Designing a minibinder against a DUF7673 domain

A binder at this site must cover greasy methionine and phenylalanine side chains while also accommodating the charged and polar groups around them. The target is a DUF7673 domain-containing protein from Acetobacteraceae, and the binder is a 90-residue miniprotein that meets it with two helices. All structures and binding effects here come from computation, not measurement.

Target sequence: MNEEAQKSLSNLISLSYGNDKYQICIKDFLLSWWDEVTFGIFDMHRLSCLDDEKRKDISNVFSYLCLTGFIYPSQSTPYFEKLERLANWEWENREELRTGEHIYG

Starting binder: STRAEVKELKRLIRWSKRTIVKFKQQVVEFEEEIAASTSKKEIANNQKIIAMAKMFISFLKALLPVLKARLAEAEVRLAAEEATGLGHHH

Structure prediction before any mutation:
């Protein structure tokens, strides 16, 4: 993973712990390709809650993943455990997310 | 294992196709919102999101043949492993 994509991914993960609208968008992005069966496919409407800097980070990560063929998260990278922890955190907080729920699927 | 690799590649191909369909539909939705809007801020914001969605669709369309080629290669390897008895992985 190149340095720019690593920095963007690290920033997004660190920002994602919480239930503000922008944090929900970041989690939807990160977790949709981690486990879309559990967390759903990313909803572009949520980007309205993000500033340009956060949108740039998402673009950097998305383009990197596509160029590398979704090789990560690999257990050999530092991001596997971070994403697993985020997924577990979101699962524990899922009912709060459901009450604010994804009406548009 | 080669069998697990085949399964994951099939999942990623399905995910990519479903994501393209969803993002294309959302582009249409944003275009409709722009057409109905009198707010310059809303129009500009939706145009930026459309640009991102189109870029992501382009990346996924480029990714799909790569995933399909990897799947074809993995399936040939799996068949060879089964033919030579290398498939011990229960």
């Amino acid at each position: 993973m190149n340095e720019e994509a690593q920095k963007s991914l690290s920033n997004l993960i660190s920002l994602s712990y919480g239930n503000d609208k922008y944090q929900i968008c970041i989690k939807d992005f990160l977790l949709s390709w981690w486990d879309e069966v559990t967390f759903g496919i990313f909803d572009m409407h949520r980007l309205s809650c993000l500033d340009d800097e956060k949108r740039k980070d998402i673009s950097n990560v998305f383009s990197y993943l596509c160029l590398t063929g979704f090789i990560y998260p690999s257990q050999s990278t530092p991001y596997f455990e971070k994403l697993e922890r985020l997924a577990n955190w979101e699962w524990e907080n899922r009912e709060e997310l459901r009450t604010g729920e994804h009406i548009y699927g | 294992s080669t069998r697990a690799e085949v399964k994951e590649l099939k999942r990623l191909i399905r995910w990519s196709k479903r994501t393209i369909v969803k993002f294309k539909q959302q582009v249409v939705e944003f275009e409709e919102e722009i057409a109905a809007s009198t707010s310059k801020k809303e129009i500009a914001n939706n145009q930026k999101i459309i640009a991102m969605a189109k870029m992501f669709i382009s990346f996924l369309k480029a990714l799909l043949p790569v995933l399909k080629a990897r799947l074809a290669e993995a399936e040939v390897r799996l068949a060879a492993e089964e033919a030579t008895g290398l498939g011990h992985h229960h």

Each step makes swaps in the template, the best binder so far, and is compared with it. The starting binder is the first template.

Which way does predicted binding move with Trp15Met + Ala53Arg + Phe56Val? Sharply downward, with no reliable bound structure. In the template, Trp15 hydrogen-bonds to the backbone of target Ser32 and lies against target Trp33, Glu36 and Phe70. Ala53 and Phe56 both cover target Met44. Shrinking two aromatics while putting a bulky charge beside that methionine probably undermines the nonpolar core.

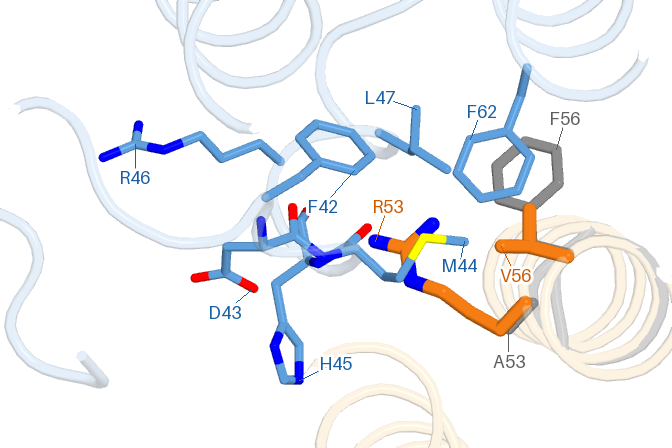
Phe56Val and Ala53Arg laid onto the template's pose near target Met44 and Phe62, with old side chains gray, new ones orange and target residues blue. Only one of the repeated predictions is pictured each time, with dashes for its possible hydrogen bonds; the description keeps to bonds found in a majority of the models.

Were the binder to carry Arg11Tyr + Ile49Phe + Phe59Ile, how would it fare? Likely worse than the template. Tyr11 trades a salt bridge with target Glu36 for backbone hydrogen bonds. Phe49 loses Ile49's contact with target Met44, while Ile59 keeps the old partners. Binder Asn45 and Lys48 also lose their links to target Arg55 and Asp52, so weaker polar pairing may contribute.

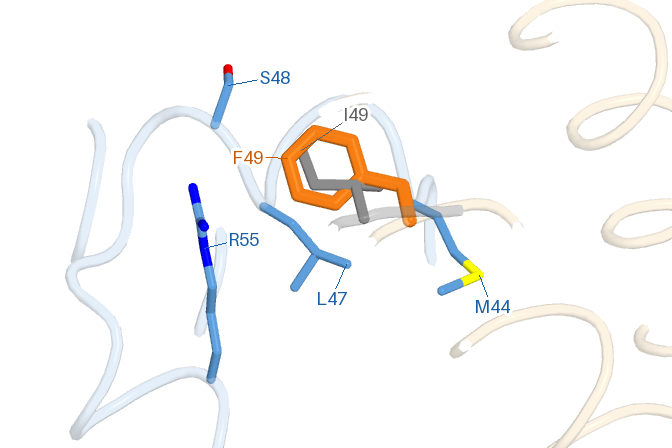
Ile49Phe beside target Met44, Leu47, Ser48 and Arg55.

Is Lys22Leu + Gln26Lys + Ala53Met likely to hurt the interaction? Yes, badly, and the model cannot place the binder with confidence. Lys22 had hydrogen-bonded to the backbone of target Ile41, which leucine's side chain cannot do. Gln26 had bonded to target Asp43, His45 and the Met44 backbone. Methionine at 53 may also crowd the space alanine fills.

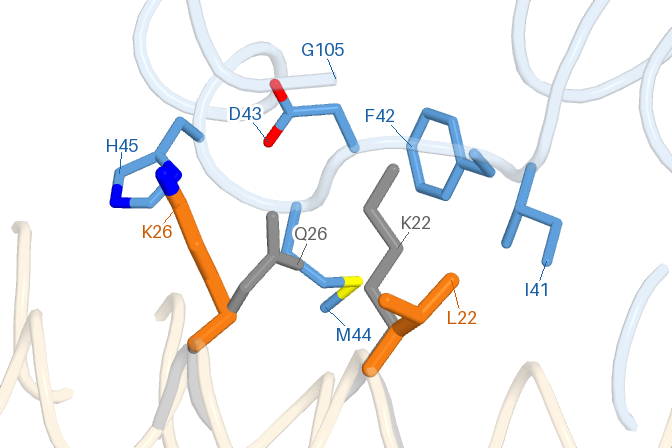
Gln26Lys and Lys22Leu laid onto the template's pose along target Ile41 to His45.

Would you keep or drop Glu29Val + Asn45Gly + Arg70Asp? Drop it; predicted binding suffers greatly, and no dependable complex emerges. The swaps remove hydrogen bonds from Glu29 to target His45 and from Asn45 to target Arg55, and glycine may loosen the second helix. Arg70 only grazed the target, so contacts say little about its role.

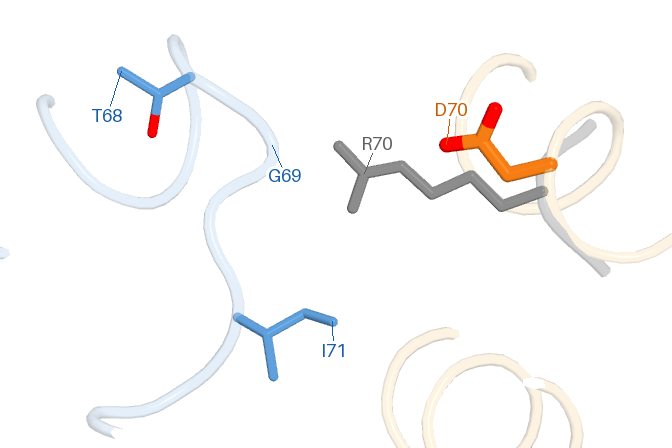
Arg70Asp near target Thr68, Gly69 and Ile71.

What does Phe56Met + Leu63Arg + Arg70Gln do to predicted binding? It weakens it. Met56 still reaches target Met44 and Phe62 but gives up Ile58 and Ser59, suggesting that a flexible chain fills this spot less well than a ring. Arg63 exchanges packing on target Cys66 and Gly69 for a hydrogen bond to the Cys66 backbone. Gln70 makes no lasting contact.

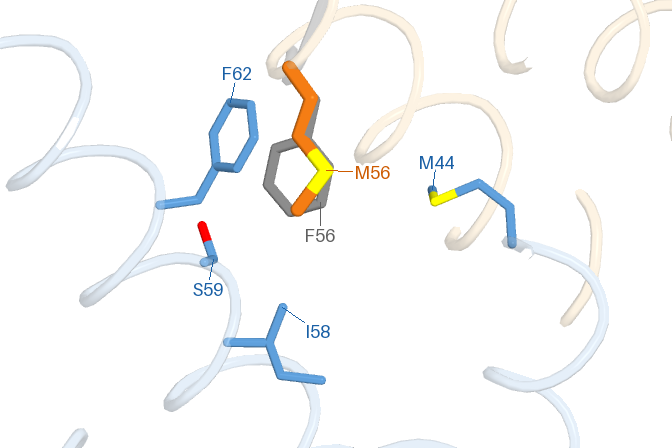
Phe56Met among target Met44, Ile58, Ser59 and Phe62.

Where does modelled binding go with Ala53Lys + Leu60Glu? Far downward, leaving the binder's position uncertain. Ala53 had rested on target Met44, and Leu60 on target Phe62 and Cys66. Both swaps bring charge to nonpolar surfaces, where shedding water is probably too costly.

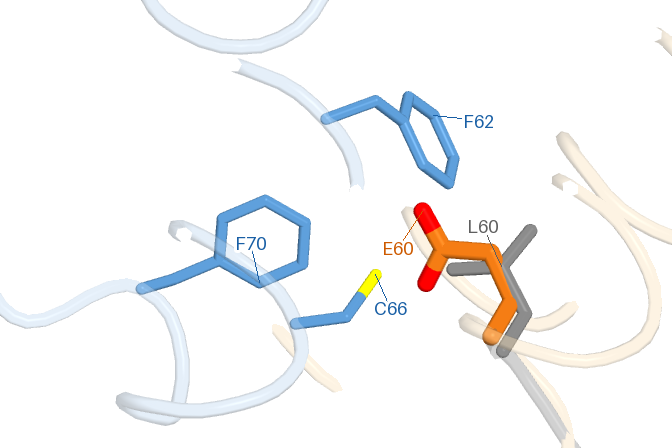
Leu60Glu laid onto the template's pose by target Phe62, Cys66 and Phe70.

How would a binder with Phe30Tyr + Ile49Leu compare with the template? Likely worse. Tyr30 keeps the ring's packing and adds hydrogen bonds to target His45, but Leu49 loses target Met44 and Arg55. Isoleucine's branching may fit better here, and added hydrogen bonds evidently need not mean a better design.

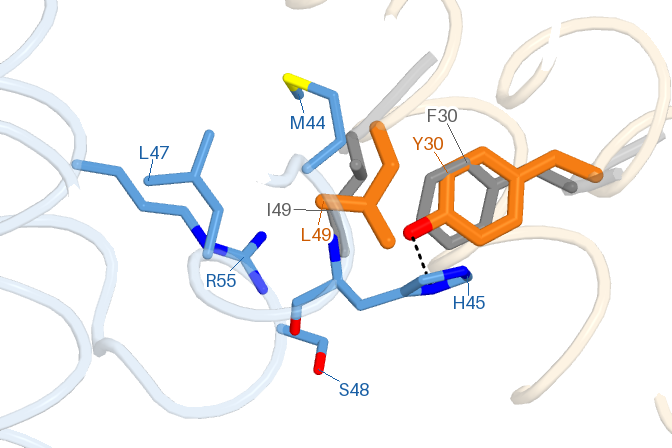
Ile49Leu and Phe30Tyr near target Met44, His45, Leu47 and Arg55.

Should Gln26His + Arg70His be expected to harm binding? No, it probably stays about the same, and the template is retained. His26 lies against target Asp43, Met44 and His45 without glutamine's hydrogen bonds, so ring packing may compensate for them. His70 loses what was only a glancing contact.

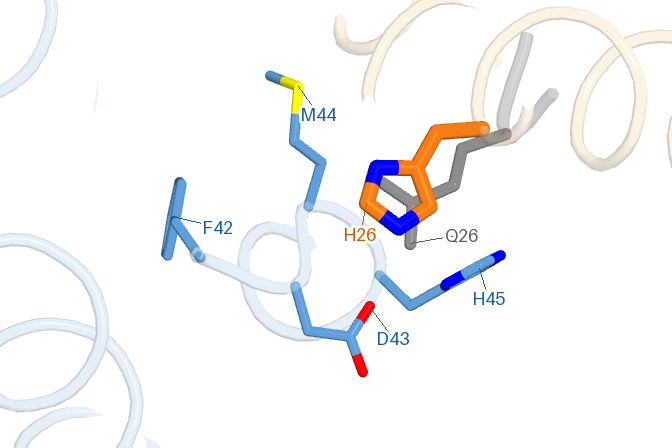
Gln26His beside target Asp43, Met44 and His45.

Is Leu12Val + Gln26Met + Phe59Tyr a variant to keep? No, drop it; predicted binding suffers. Val12 shifts from target Phe70 to Ile71, and Met26 offers packing without hydrogen bonds. Tyr59 extends its reach to target Phe62 and Leu67, apparently without offsetting the losses. Since His26 also lacks those bonds, their absence alone is an incomplete explanation.

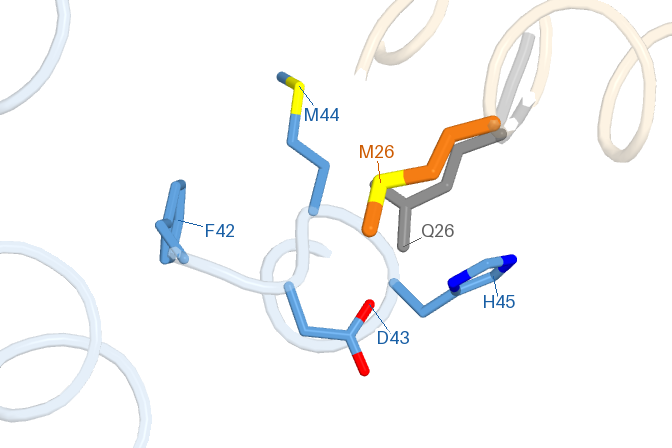
Gln26Met beside target Phe42 to His45.

What is Lys22Ile + Phe56Glu predicted to do to binding? It weakens it severely, with no trustworthy docked arrangement. Isoleucine cannot supply Lys22's hydrogen bond to the target backbone. Glutamate replaces the ring that covered target Met44, Ile58 and Phe62, and burying its charge there is plausibly the greater cost.

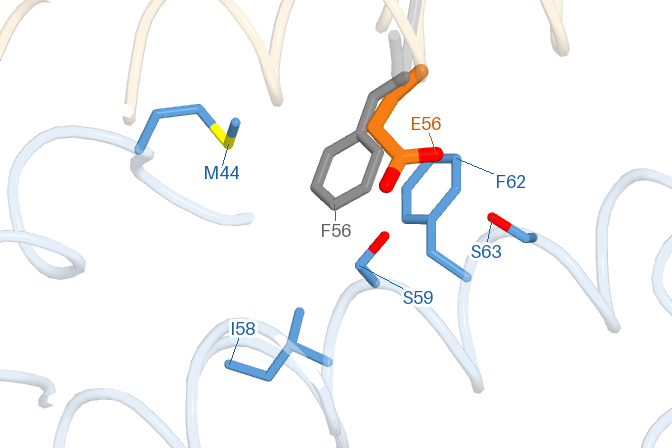
Phe56Glu near target Met44, Ile58, Ser59 and Phe62.

In which direction does computed binding move with Arg11Lys + Glu29Lys? Steeply downward. Lys11 stays positive yet misses arginine's salt bridge with target Glu36 and merely brushes Trp34. Lys29 abandons Glu29's hydrogen bond and packing with target His45. These polar pairings seem to depend on side-chain shape as well as charge.

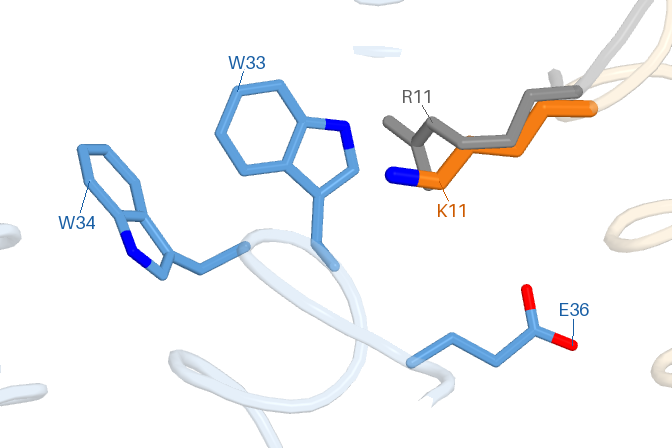
Arg11Lys near target Trp33, Trp34 and Glu36.

If the binder carried Phe30Leu + Phe59Leu, how would it fare? Likely better, and this variant becomes the template. Leu30 stays on target His45 while releasing Met44, and Leu59 keeps phenylalanine's partners, target Ser63 and Cys66. Neither site appears to need a ring, though the contacts do not explain the gain.

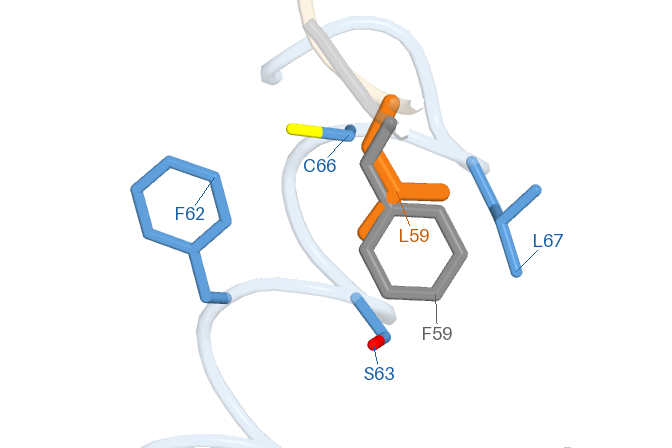
Phe59Leu beside target Phe62, Ser63, Cys66 and Leu67.

Would Gln26Leu + Met52Gln + Leu67His be expected to hurt the interaction? Yes, greatly, and the model settles on no convincing complex. Leucine cannot make Gln26's hydrogen bonds to target Asp43 and the Met44 backbone. Glutamine puts a polar group where Met52 lay against target Leu47 and Arg55, while Leu67 hardly met the target. Lost bonding and poorer packing may both contribute.

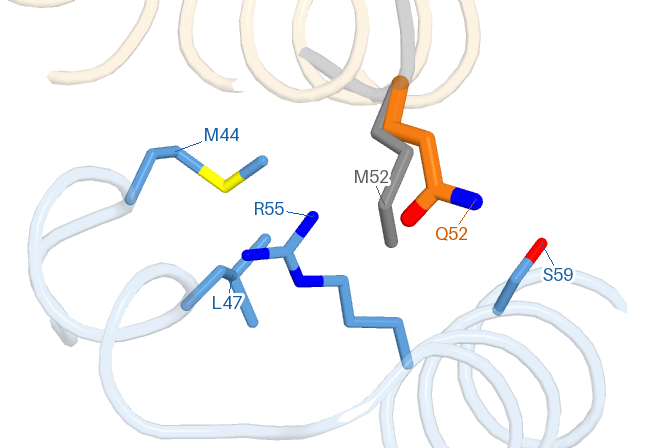
Met52Gln laid onto the template's pose near target Met44, Leu47, Arg55 and Ser59.

Should Arg18Trp + Phe23Asn be kept or dropped? Drop it; modelled binding suffers heavily. Trp18 still touches target Ile41 but forfeits the salt bridge Arg18 makes with target Glu36 in this template. Phe23 had nestled against target Phe42, Met44 and Phe62, whereas Asn23 only skims Met44, probably leaving a gap in the core.

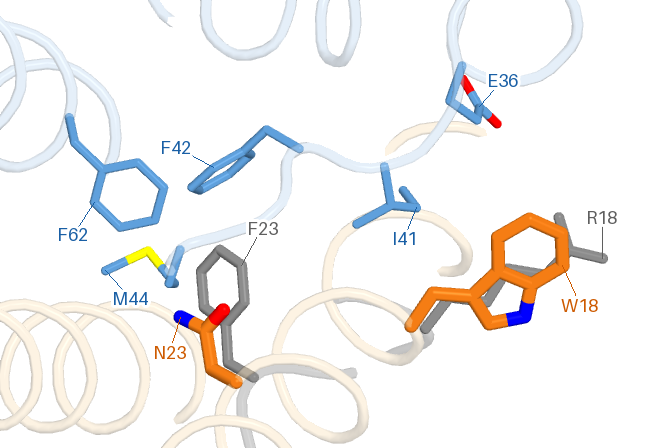
Phe23Asn and Arg18Trp near target Glu36, Ile41, Phe42, Met44 and Phe62.

How does Gln26Asn + Leu59Gln + His88Tyr affect predicted binding? It strengthens it, and all three swaps enter the template. The shorter Asn26 keeps the hydrogen bonds to target Asp43 and the Met44 backbone and restores one to His45. Gln59 preserves leucine's packing while bonding to target Ser63. Tyr88, in a loop, has no stable contact. The new bonds are a plausible cause, but no swap is tested alone.

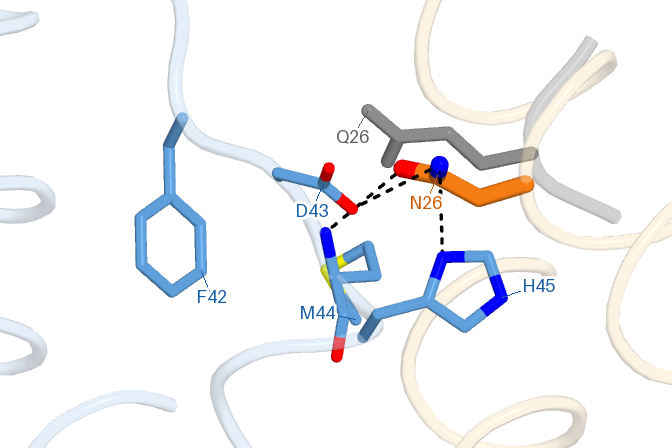
Gln26Asn beside target Asp43, Met44 and His45.

Which way is binding predicted to go with Arg11Ser + Leu60Phe + Leu63Glu? Downward. Ser11 loses arginine's bonds to target Glu36 and the Trp33 backbone. Phe60 and Glu63 both leave target Cys66 and touch Phe70, and Gln59 loses hold of target Ser63. The second helix seems to sit less well.

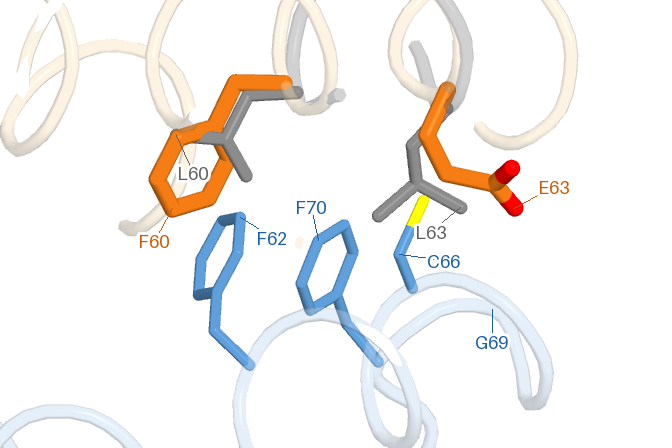
Leu60Phe and Leu63Glu near target Phe62, Cys66, Gly69 and Phe70.

Were the binder given Ala53Gly + Phe56Leu, how would it compare? Likely worse than the template. Gly53 scarcely reaches target Met44, and Leu56 retains only target Phe62, losing Met44, Ile58 and Ser59. Even without added charge, smaller side chains appear to underfill this patch.

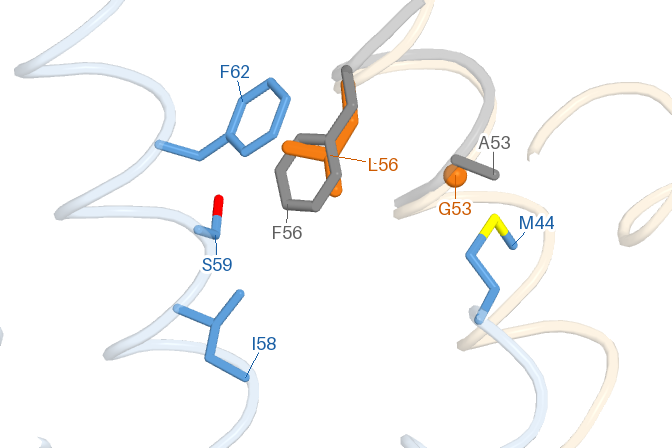
Phe56Leu and Ala53Gly near target Met44, Ile58, Ser59 and Phe62.

The best design overall carries Gln26Asn + Phe30Leu + Phe59Gln + His88Tyr. It is predicted to bind far better than the starting binder, and its interface is modelled with confidence.

Final binder: STRAEVKELKRLIRWSKRTIVKFKQNVVELEEEIAASTSKKEIANNQKIIAMAKMFISQLKALLPVLKARLAEAEVRLAAEEATGLGYHH

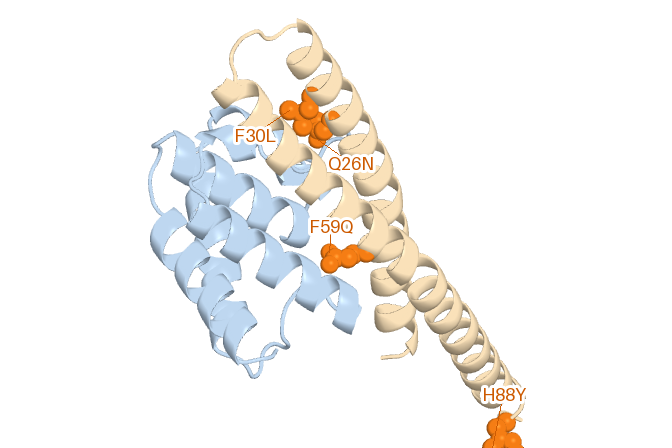
The final complex, with the target pale blue, the binder pale orange and side chains that differ from the start as orange spheres.

Because swaps come in groups, single-position preferences remain inferences. The predictions favor a close-fitting nonpolar core over target Met44 and Phe62: phenylalanine at binder positions 23 and 56, isoleucine at 49 and a small alanine at 53. Binder Trp15, Met52, Leu60 and Leu63 extend that packing.

Around the core, they favor arginine at binder positions 11 and 18 for target Glu36, Lys22 and Asn26 for target Asp43, and Glu29 and Leu30 for target His45. Binder Asn45, Lys48 and Gln59 pair with target Arg55, Asp52 and Ser63, respectively. The predictions argue against putting charge in the core, shrinking its aromatics, changing the size of Ala53 or stripping away these polar partners.